# Mutating a minibinder against an Okeania DUF1822 family protein

The target was a DUF1822 family protein from Okeania.

Target sequence: MFCIPILPGKTEFSVPPDVPDNIIGFVAVQFEQVLDKAKVLGYFPVKNVDNLPETIPLEKLQPLDNLFAILEELKLQNESEVLEINVLELLKQGINELAEQIGWLLRNKKTDLAFDKEVGTKELEIPTDNFLSKQLKIAGQYFILRVISRVKDGEIIWRFELQNIAVGGLIPAGFKLRLLTEYGENFENNEAVSTHAVEKLYVDVILEPGEGLIWEIEPIPDDFSREILRF

Starting binder sequence: MKFSEEEKKLIAKAFAKKLQEDIDKNRDEIEEIKKELEESDDDDDEDELQKKFSKLTFSSISIDDLLDIPSKGNPEGDFSFSAQ

Predicted starting complex, target first:
């Protein structure tokens, strides 16, 4: 939040230069005539700092209750509802309503034209013919994030793999793919970084049954919501 | 989940405390603007004073600090926070 001081009797305020990119709005504070006390007039929401007008009329201020409603929504996002999907359940039983609503699709390794074919896995209880994919828009381009089971030396390795959707497209330098524990903690070898343009960016992990992971990408994808993937 | 009226008062008090700190940091500039405003007879001069006033260093409050206020207890401040 950014506090904007307003002189008595004014009907608008100028937007300050150098507003932080992560603000959610302005709180307008009008001073009394002697400028030794002030009161809050209201709230002006900011969704995109790049679209801010040069001046804002005071009549466009919202009641402070609207700020409280926004804070309540953000508190719900922080406290309770990291979206959780069960990877094994989806691979065995198919996409459910939640996974579909947040953009996960079930794909088949043998029939997906964009998937590089690999040697099939053996006789584990984990389905190995399918993988999960999610389309992402990142910095004006479209990418696919895949969650793929692989078997190596009798162990199940899970791959999170990012690829540009365009034929012959690359991941630009400076992209990061990061996995976190379900508690948001880093672990050894949890991050892949493109130091130059590459075809794929991936992280491989070995998980115990019932473990959860969070994934993150830098730059942040459009419409990103934090998800827990339960294995 | 909705904030209770008591929690809303705590958030309002946090804003008031932060605002008081910012006023104290800018006291000299505020007194200068007050003097210029008392001397002004022209609406255009008042608009320029408003632009100058708006550029004072008023800090932001982080969203994380605001979300934690209801669980941390009461900050204190002299400013009334208008019910909104």
């Amino acid at each position: 939040m950014f506090c904007i001081p307003i002189l008595p009797g004014k009907t608008e305020f100028s937007v300050p230069p150098d507003v932080p990119d992560n603000i959610i709005g302005f709180v307008a504070v009008q001073f009394e005539q002697v400028l030794d006390k002030a009161k809050v007039l209201g709230y002006f929401p900011v969704k995109n700092v790049d679209n801010l007008p040069e001046t804002i009329p005071l009549e466009k201020l919202q009641p402070l209750d609207n700020l409280f409603a926004i804070l309540e929504e953000l508190k719900l996002q922080n406290e309770s509802e990291v979206l959780e999907i069960n990877v094994l359940e989806l691979l065995k039983q198919g996409i459910n309503e939640l996974a579909e609503q947040i953009g996960w699709l079930l794909r088949n390794k043998k029939t997906d034209l964009a998937f590089d074919k690999e040697v099939g896995t053996k006789e584990l209880e984990i389905p190995t013919d399918n993988f999960l994919s999610k389309q992402l828009k990142i910095a004006g381009q479209y990418f696919i994030l895949r969650v793929i089971s692989r078997v190596k030396d009798g162990e199940i390795i899970w791959r999170f793999e990012l690829q540009n959707i365009a034929v012959g497209g690359l991941i630009p330098a400076g992209f990061k793919l990061r996995l976190l524990t379900e508690y948001g903690e880093n672990f050894e070898n949890n991050e892949a970084v493109s130091t130059h343009a590459v075809e794929k960016l991936y992280v491989d992990v070995i998980l115990e049954p019932g473990e959860g992971l969070i994934w993150e990408i830098e730059p942040i994808p459009d419409d990103f919501s934090r998800e827990i993937l339960r294995f | 989940m909705k904030f209770s009226e008591e929690e809303k008062k705590l958030i309002a008090k946090a804003f008031a405390k932060k605002l008081q700190e910012d006023i104290d940091k800018n006291r000299d500039e505020i007194e200068e603007i007050k003097k210029e405003l008392e001397e002004s007879d022209d609406d255009d001069d008042e608009d320029e004073l408003q632009k100058k006033f708006s550029k004072l260093t008023f800090s932001s409050i982080s969203i994380d600090d605001l979300l934690d206020i209801p669980s941390k207890g009461n900050p204190e401040g002299d400013f009334s926070f208008s019910a909104q």

All structures and binding outcomes here were predicted by computer, not measured experimentally.

## p.Lys51Phe

Binder Lys51, in helix 2, became phenylalanine. Its original contacts were unknown, because the starting design could not be placed reliably on the target. Computed binding stayed about level, and the starting design remained the parent, the best design so far. Phe51 found no consistent partner.

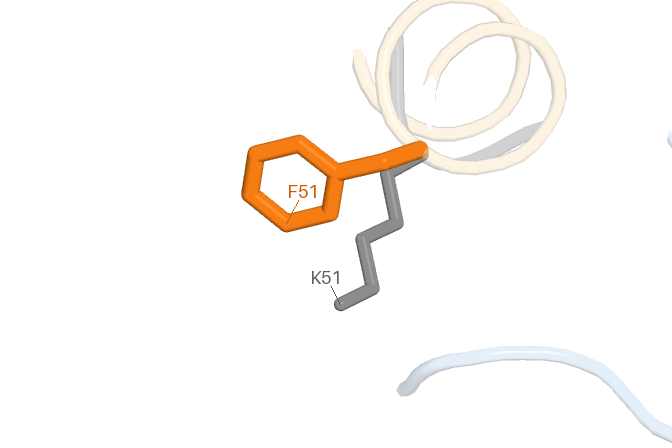
Binder p.Lys51Phe, with the old side chain gray and the new one orange; target residues, blue in close-ups, were too distant to draw. The close-ups each come from a single predicted structure, whose polar contacts are dashed; the text goes by what most predictions agree on, which may be fewer bonds.

## p.Ile11Arg + p.Phe79Tyr

Binder Ile11 in helix 1 became a charged arginine, and loop residue Phe79 gained a hydroxyl as tyrosine. The pair was predicted to be neutral and was not kept. The binder's placement remained uncertain.

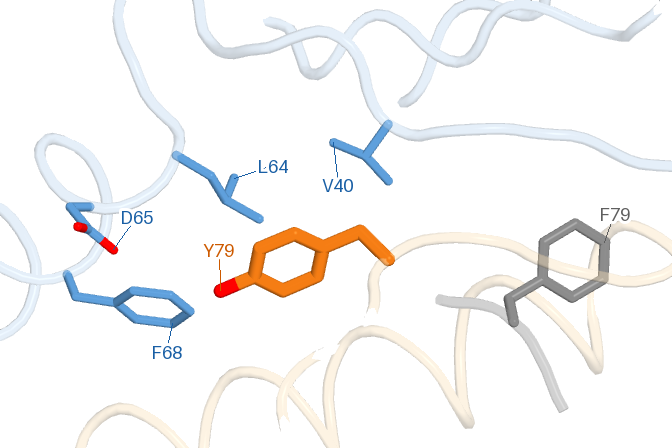
Binder p.Phe79Tyr, overlaid in the mutant's pose, with target Val40, Leu64, Asp65 and Phe68.

## p.Phe81His

In binder strand 2, Phe81 gave way to the smaller, more polar histidine. Computed binding hardly moved, and the parent stayed. There was still no dependable interface to interpret.

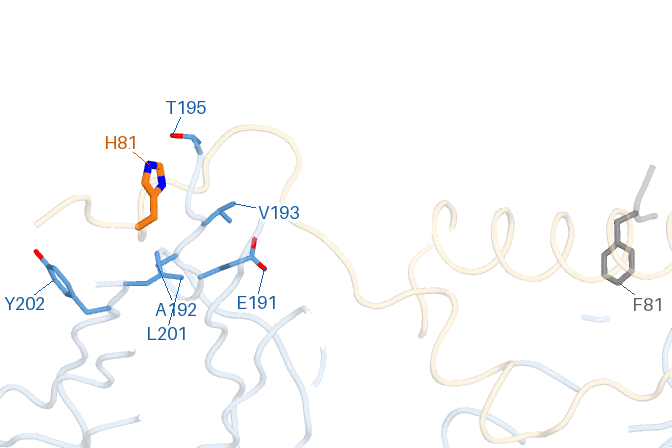
Binder p.Phe81His, overlaid in the mutant's pose, with target Glu191, Val193, Leu201 and Tyr202.

## p.Ile11Gln + p.Lys34Phe

Binder helix 1 received a polar glutamine for Ile11 and an aromatic phenylalanine for Lys34. The mutations were predicted to be tolerated, without benefit, and were dropped. This mutant also lacked a reliable binding geometry.

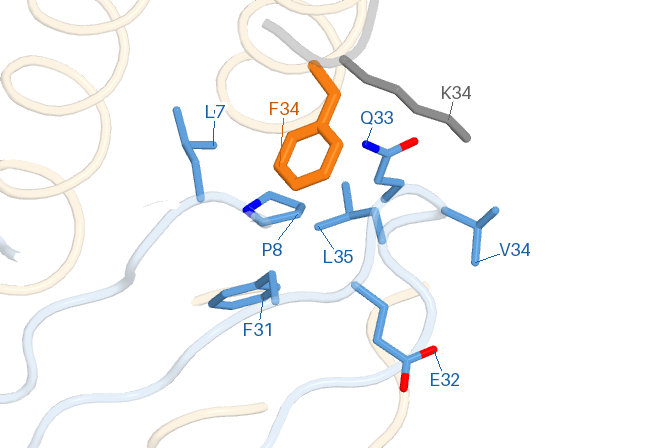
Binder p.Lys34Phe with target Leu7, Pro8, Phe31, Gln33 and Leu35.

## p.Ile30Ala + p.Ser82Glu

Binder Ile30 in helix 1 was trimmed to alanine, and Ser82 in strand 2 became glutamate. Neither had assignable contacts beforehand. Computed binding went up sharply, and this mutant became the parent.

The binder now had a defined position. Its Glu82 formed main-chain hydrogen bonds with target Ala38 and Val40, as paired strands do, and rested against target Lys39. Binder Ala30 only grazed target Leu35. Glutamate may have suited the positive lysine, or alanine may have relieved crowding, but neither mutation was tested alone.

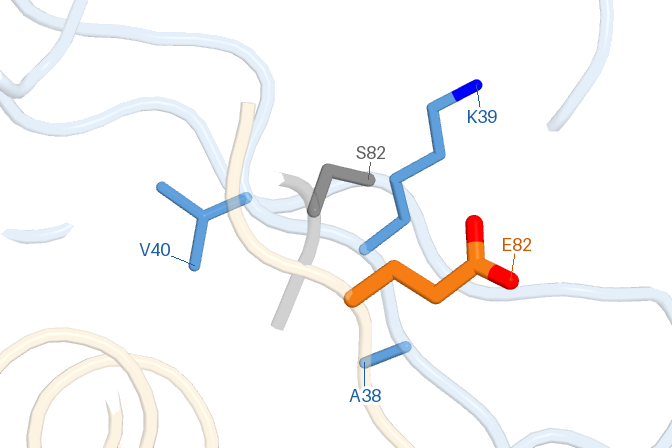
Binder p.Ser82Glu with target Ala38, Lys39 and Val40.

## p.Asp47Leu + p.Asp64Glu

Binder Asp47 in helix 2, which formed a salt bridge with target Lys10 but lay near the like-charged Glu12, became leucine. Binder Asp64 in helix 3, which brushed target Asn78, became glutamate. Computed binding was essentially unchanged, so the parent was retained.

Leu47 lightly touched target Lys10, Glu12 and Ser14, while Glu64 had no lasting contact. Losing an attraction and a repulsion together may have balanced out. A new salt bridge between binder Arg27 and target Asp36 was likewise accompanied by binder Asp24 approaching that negative charge.

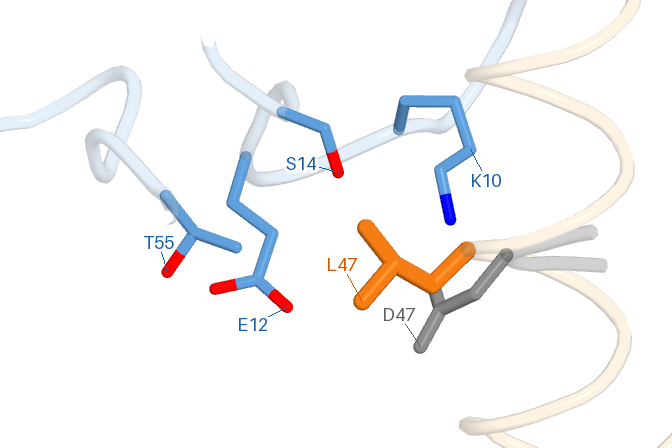
Binder p.Asp47Leu with target Lys10, Glu12, Ser14 and Thr55.

## p.Leu49Phe + p.Ser59Leu

Binder Leu49 in helix 2, which skimmed target Leu7, became phenylalanine. Binder Ser59 in strand 1, hydrogen-bonded backbone to backbone with target Cys3, became leucine. The pair was predicted to be severely damaging and was discarded.

Phe49 had no stable partner, and Leu59 lost the strand pairing, only just reaching target Pro5. Binder Phe15 also lost its packing against target Met1. The bulkier leucine may have displaced the strand, although Phe49 could have contributed.

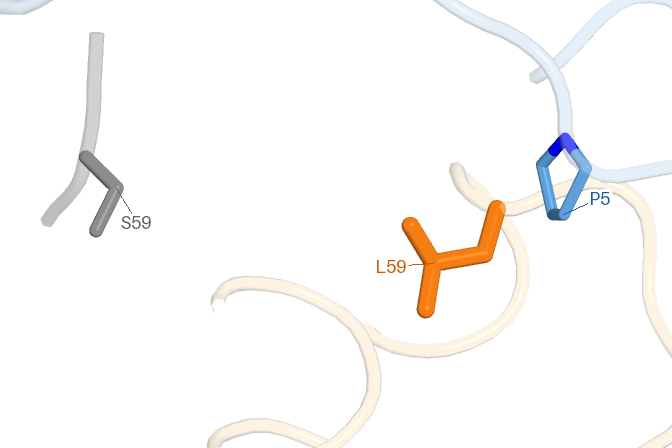
Binder p.Ser59Leu, overlaid in the mutant's pose, with target Pro5.

## p.Ala12Ile

Binder Ala12 in helix 1, in marginal contact with target Val40 and Leu64, was enlarged to isoleucine. This was computed to be unfavorable, and alanine stayed.

Ile12 packed against target Leu64 and Phe68, but binder strand 2 lost its packing against target Lys37 and a main-chain bond to Ala38. The added bulk probably shifted the binder, gaining local hydrophobic contact at the expense of strand pairing.

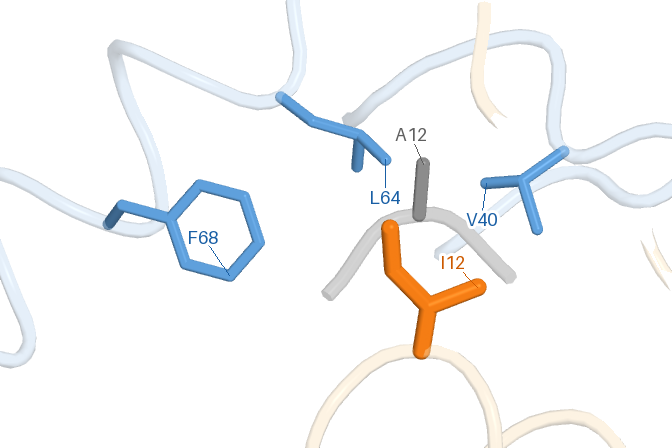
Binder p.Ala12Ile with target Val40, Leu64 and Phe68.

## p.Lys34Ser

Binder Lys34 in helix 1 was shortened to serine. The lysine had lain against target Gln33 and Leu35 and hydrogen-bonded to the Gln33 backbone. The mutation was predicted to be tolerated but offered no gain, and was not adopted.

Ser34 hydrogen-bonded with target Gln33 and still contacted Leu35, suggesting that a small polar residue could do much of the lysine's work.

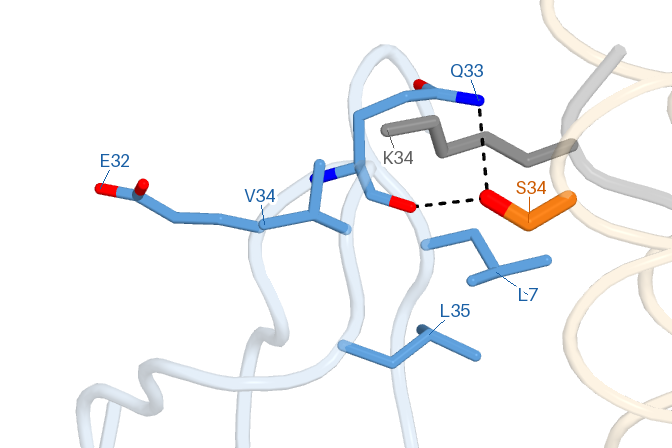
Binder p.Lys34Ser with target Leu7, Gln33, Val34 and Leu35.

## p.Phe3Tyr + p.Lys51Met

Binder loop residue Phe3, which nestled against target Leu71 and Glu72 and bonded to the latter through its backbone, became tyrosine. Binder Lys51, resting on target Ser14, became methionine. Computed binding went down steeply, and the parent was kept.

The mutant could not be placed reliably, so no contacts explained the loss. A hydroxyl may have fitted poorly against the target helix, but its effect could not be separated from that of Met51.

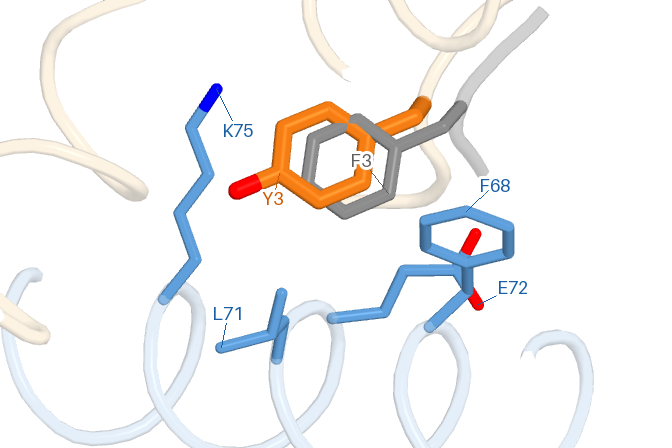
Binder p.Phe3Tyr, overlaid in the parent's pose, with target Phe68, Leu71, Glu72 and Lys75.

## p.Lys34Arg

Arginine replaced binder Lys34, keeping a positive charge beside target Gln33 and Leu35. The exchange was computed to be neutral and was not carried forward. Arg34 reproduced the lysine's packing and its hydrogen bond to the target backbone, which probably explained the similar result.

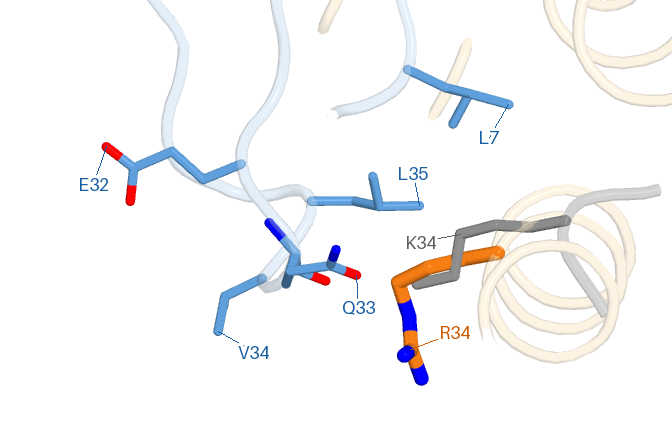
Binder p.Lys34Arg with target Leu7, Gln33, Val34 and Leu35.

## p.Phe15Leu + p.Ile23Met

In binder helix 1, Phe15 became leucine and Ile23 became methionine. The ring had covered target Met1, Cys3, Val27 and Leu67, while the isoleucine met target Phe31. The pair was computed to be unfavorable and was rejected.

Leu15 made only glancing contact with target Cys3 and Val27, whereas Met23 kept target Phe31 and added Leu35. An underfilled hydrophobic patch around Leu15 seemed the likelier cause, though no single mutant confirmed it.

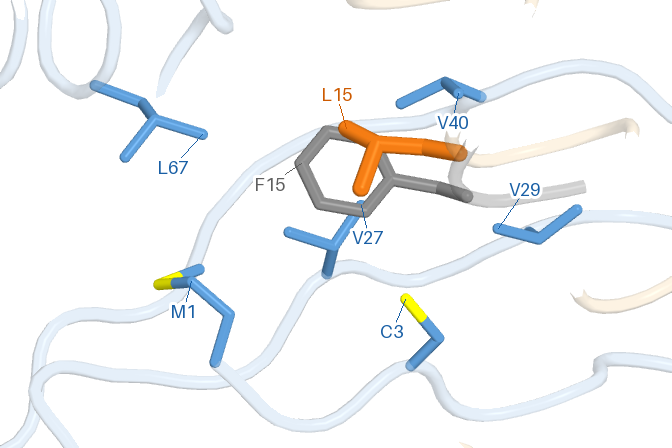
Binder p.Phe15Leu with target Met1, Cys3, Val27 and Leu67.

## p.Glu31Pro + p.Phe53Met

Binder Glu31 in helix 1, which scarcely reached target Leu35, became proline. Binder Phe53 in helix 2, which lay across target Pro5, Ile6, Leu7, Phe31 and Leu35, became methionine. Computed binding went down, and neither mutation was kept.

Pro31 made no persistent contact, and Met53 retained only target Pro5 and Leu7. Losing the broad ring could have mattered, as could proline, which lacks the amide hydrogen needed for regular helical bonding.

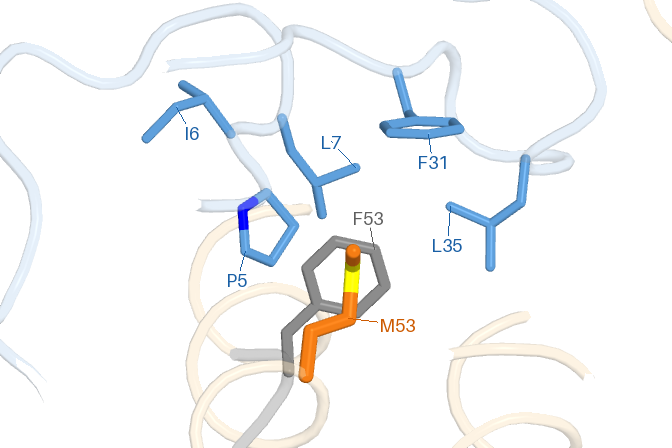
Binder p.Phe53Met with target Pro5, Ile6, Leu7, Phe31 and Leu35.

## p.Glu31Lys + p.Ile61Leu

Binder Glu31, at the fringe of target Leu35, reversed its charge to become lysine. Binder Ile61 in strand 1, whose backbone paired with target Met1, became leucine. The combination was predicted to be highly damaging, and the parent stood.

No trustworthy binding geometry remained to explain why. Leucine favors strands less than β-branched isoleucine does and may have weakened the pairing, but the charge reversal could also have been responsible.

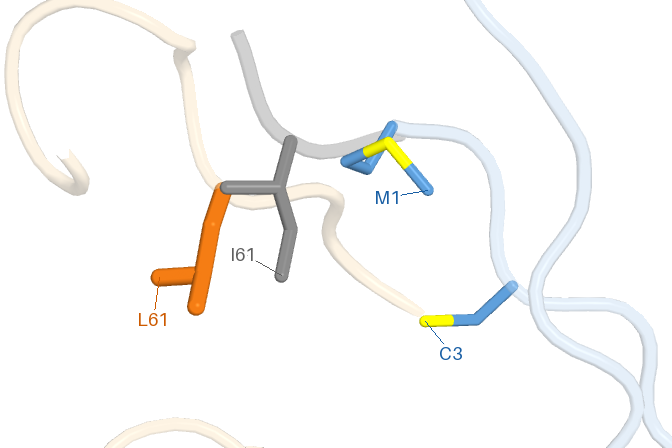
Binder p.Ile61Leu with target Met1 and Cys3.

## p.Ser60Asn + p.Asp64Gln

Binder Ser60 in strand 1, which leaned on target Phe2, became asparagine. Binder Asp64, in faint contact with target Asn78, became glutamine. The pair was computed to be favorable, and this mutant became the parent.

Asn60 stayed against target Phe2 and added a hydrogen bond to the Met1 backbone, while Gln64 hydrogen-bonded to target Asn78. Amides can both donate and accept hydrogen bonds, which may explain why glutamine engaged where glutamate had not. Either mutation could have supplied the gain.

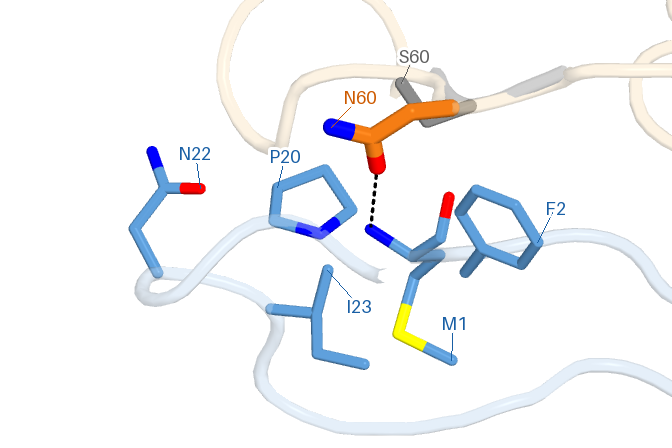
Binder p.Ser60Asn with target Met1, Phe2 and Pro20.

## p.Lys34Met

Binder Lys34, which in this parent rested against target Val34, became methionine. The mutation was predicted to be advantageous and was kept.

Met34 packed against target Leu7, Pro8, Gln33 and Leu35, and neighboring binder residues Ile33, Leu37 and Glu38 gained contacts there. A flexible nonpolar chain probably suited this largely hydrophobic patch better than lysine, serine or arginine. Phenylalanine had not helped, but it was tried alongside another mutation in a binder with no defined position.

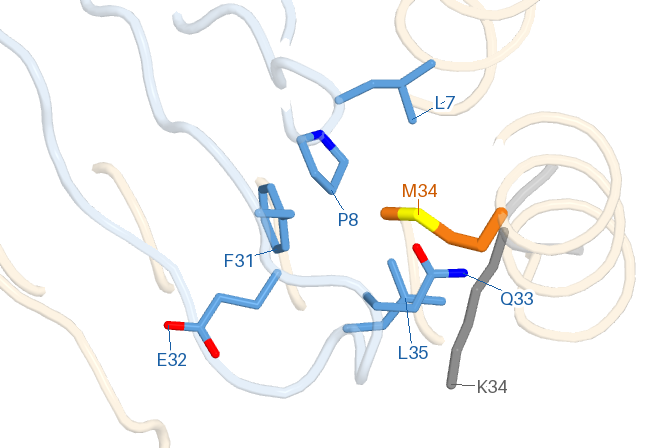
Binder p.Lys34Met, overlaid in the mutant's pose, with target Leu7, Pro8, Gln33 and Leu35.

## p.Ile30Ala + p.Lys34Met + p.Ser60Asn + p.Asp64Gln + p.Ser82Glu

The best design overall carried these five mutations. Its interface was modelled with confidence, and its computed binding was far above that of the starting design.

Final binder sequence: MKFSEEEKKLIAKAFAKKLQEDIDKNRDEAEEIMKELEESDDDDDEDELQKKFSKLTFSNISIQDLLDIPSKGNPEGDFSFEAQ

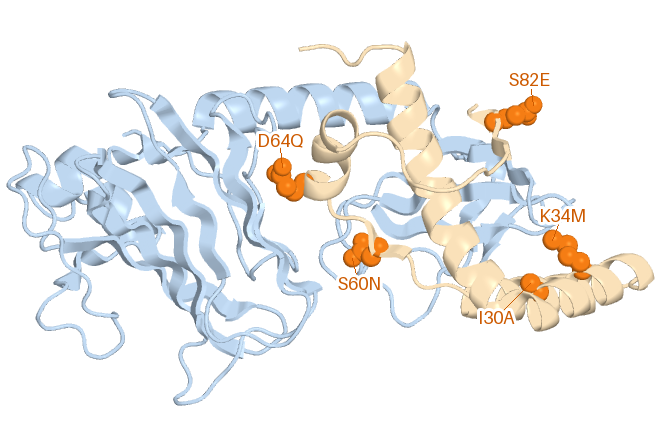
The whole final complex, with the target pale blue, the binder pale orange and the mutated side chains as orange spheres.

The predictions favored a binder that paired with two target strands: binder Ser59 and Ile61 with target Cys3 and Met1, and binder Ser80, Glu82 and Gln84 with target Ala38 and Val40. Around this framework they favored phenylalanine at binder positions 3, 15 and 53 to cover hydrophobic surfaces, a small residue at 12, and methionine at 34. Alanine at 30 with glutamate at 82, and amides at 60 and 64, were supported only as pairs.

The predictions argued against extra bulk at binder position 12. Less certainly, since the evidence came from double mutants, they also disfavored leucine at 59 or 61, tyrosine at 3, proline at 31, and removing the rings at 15 or 53.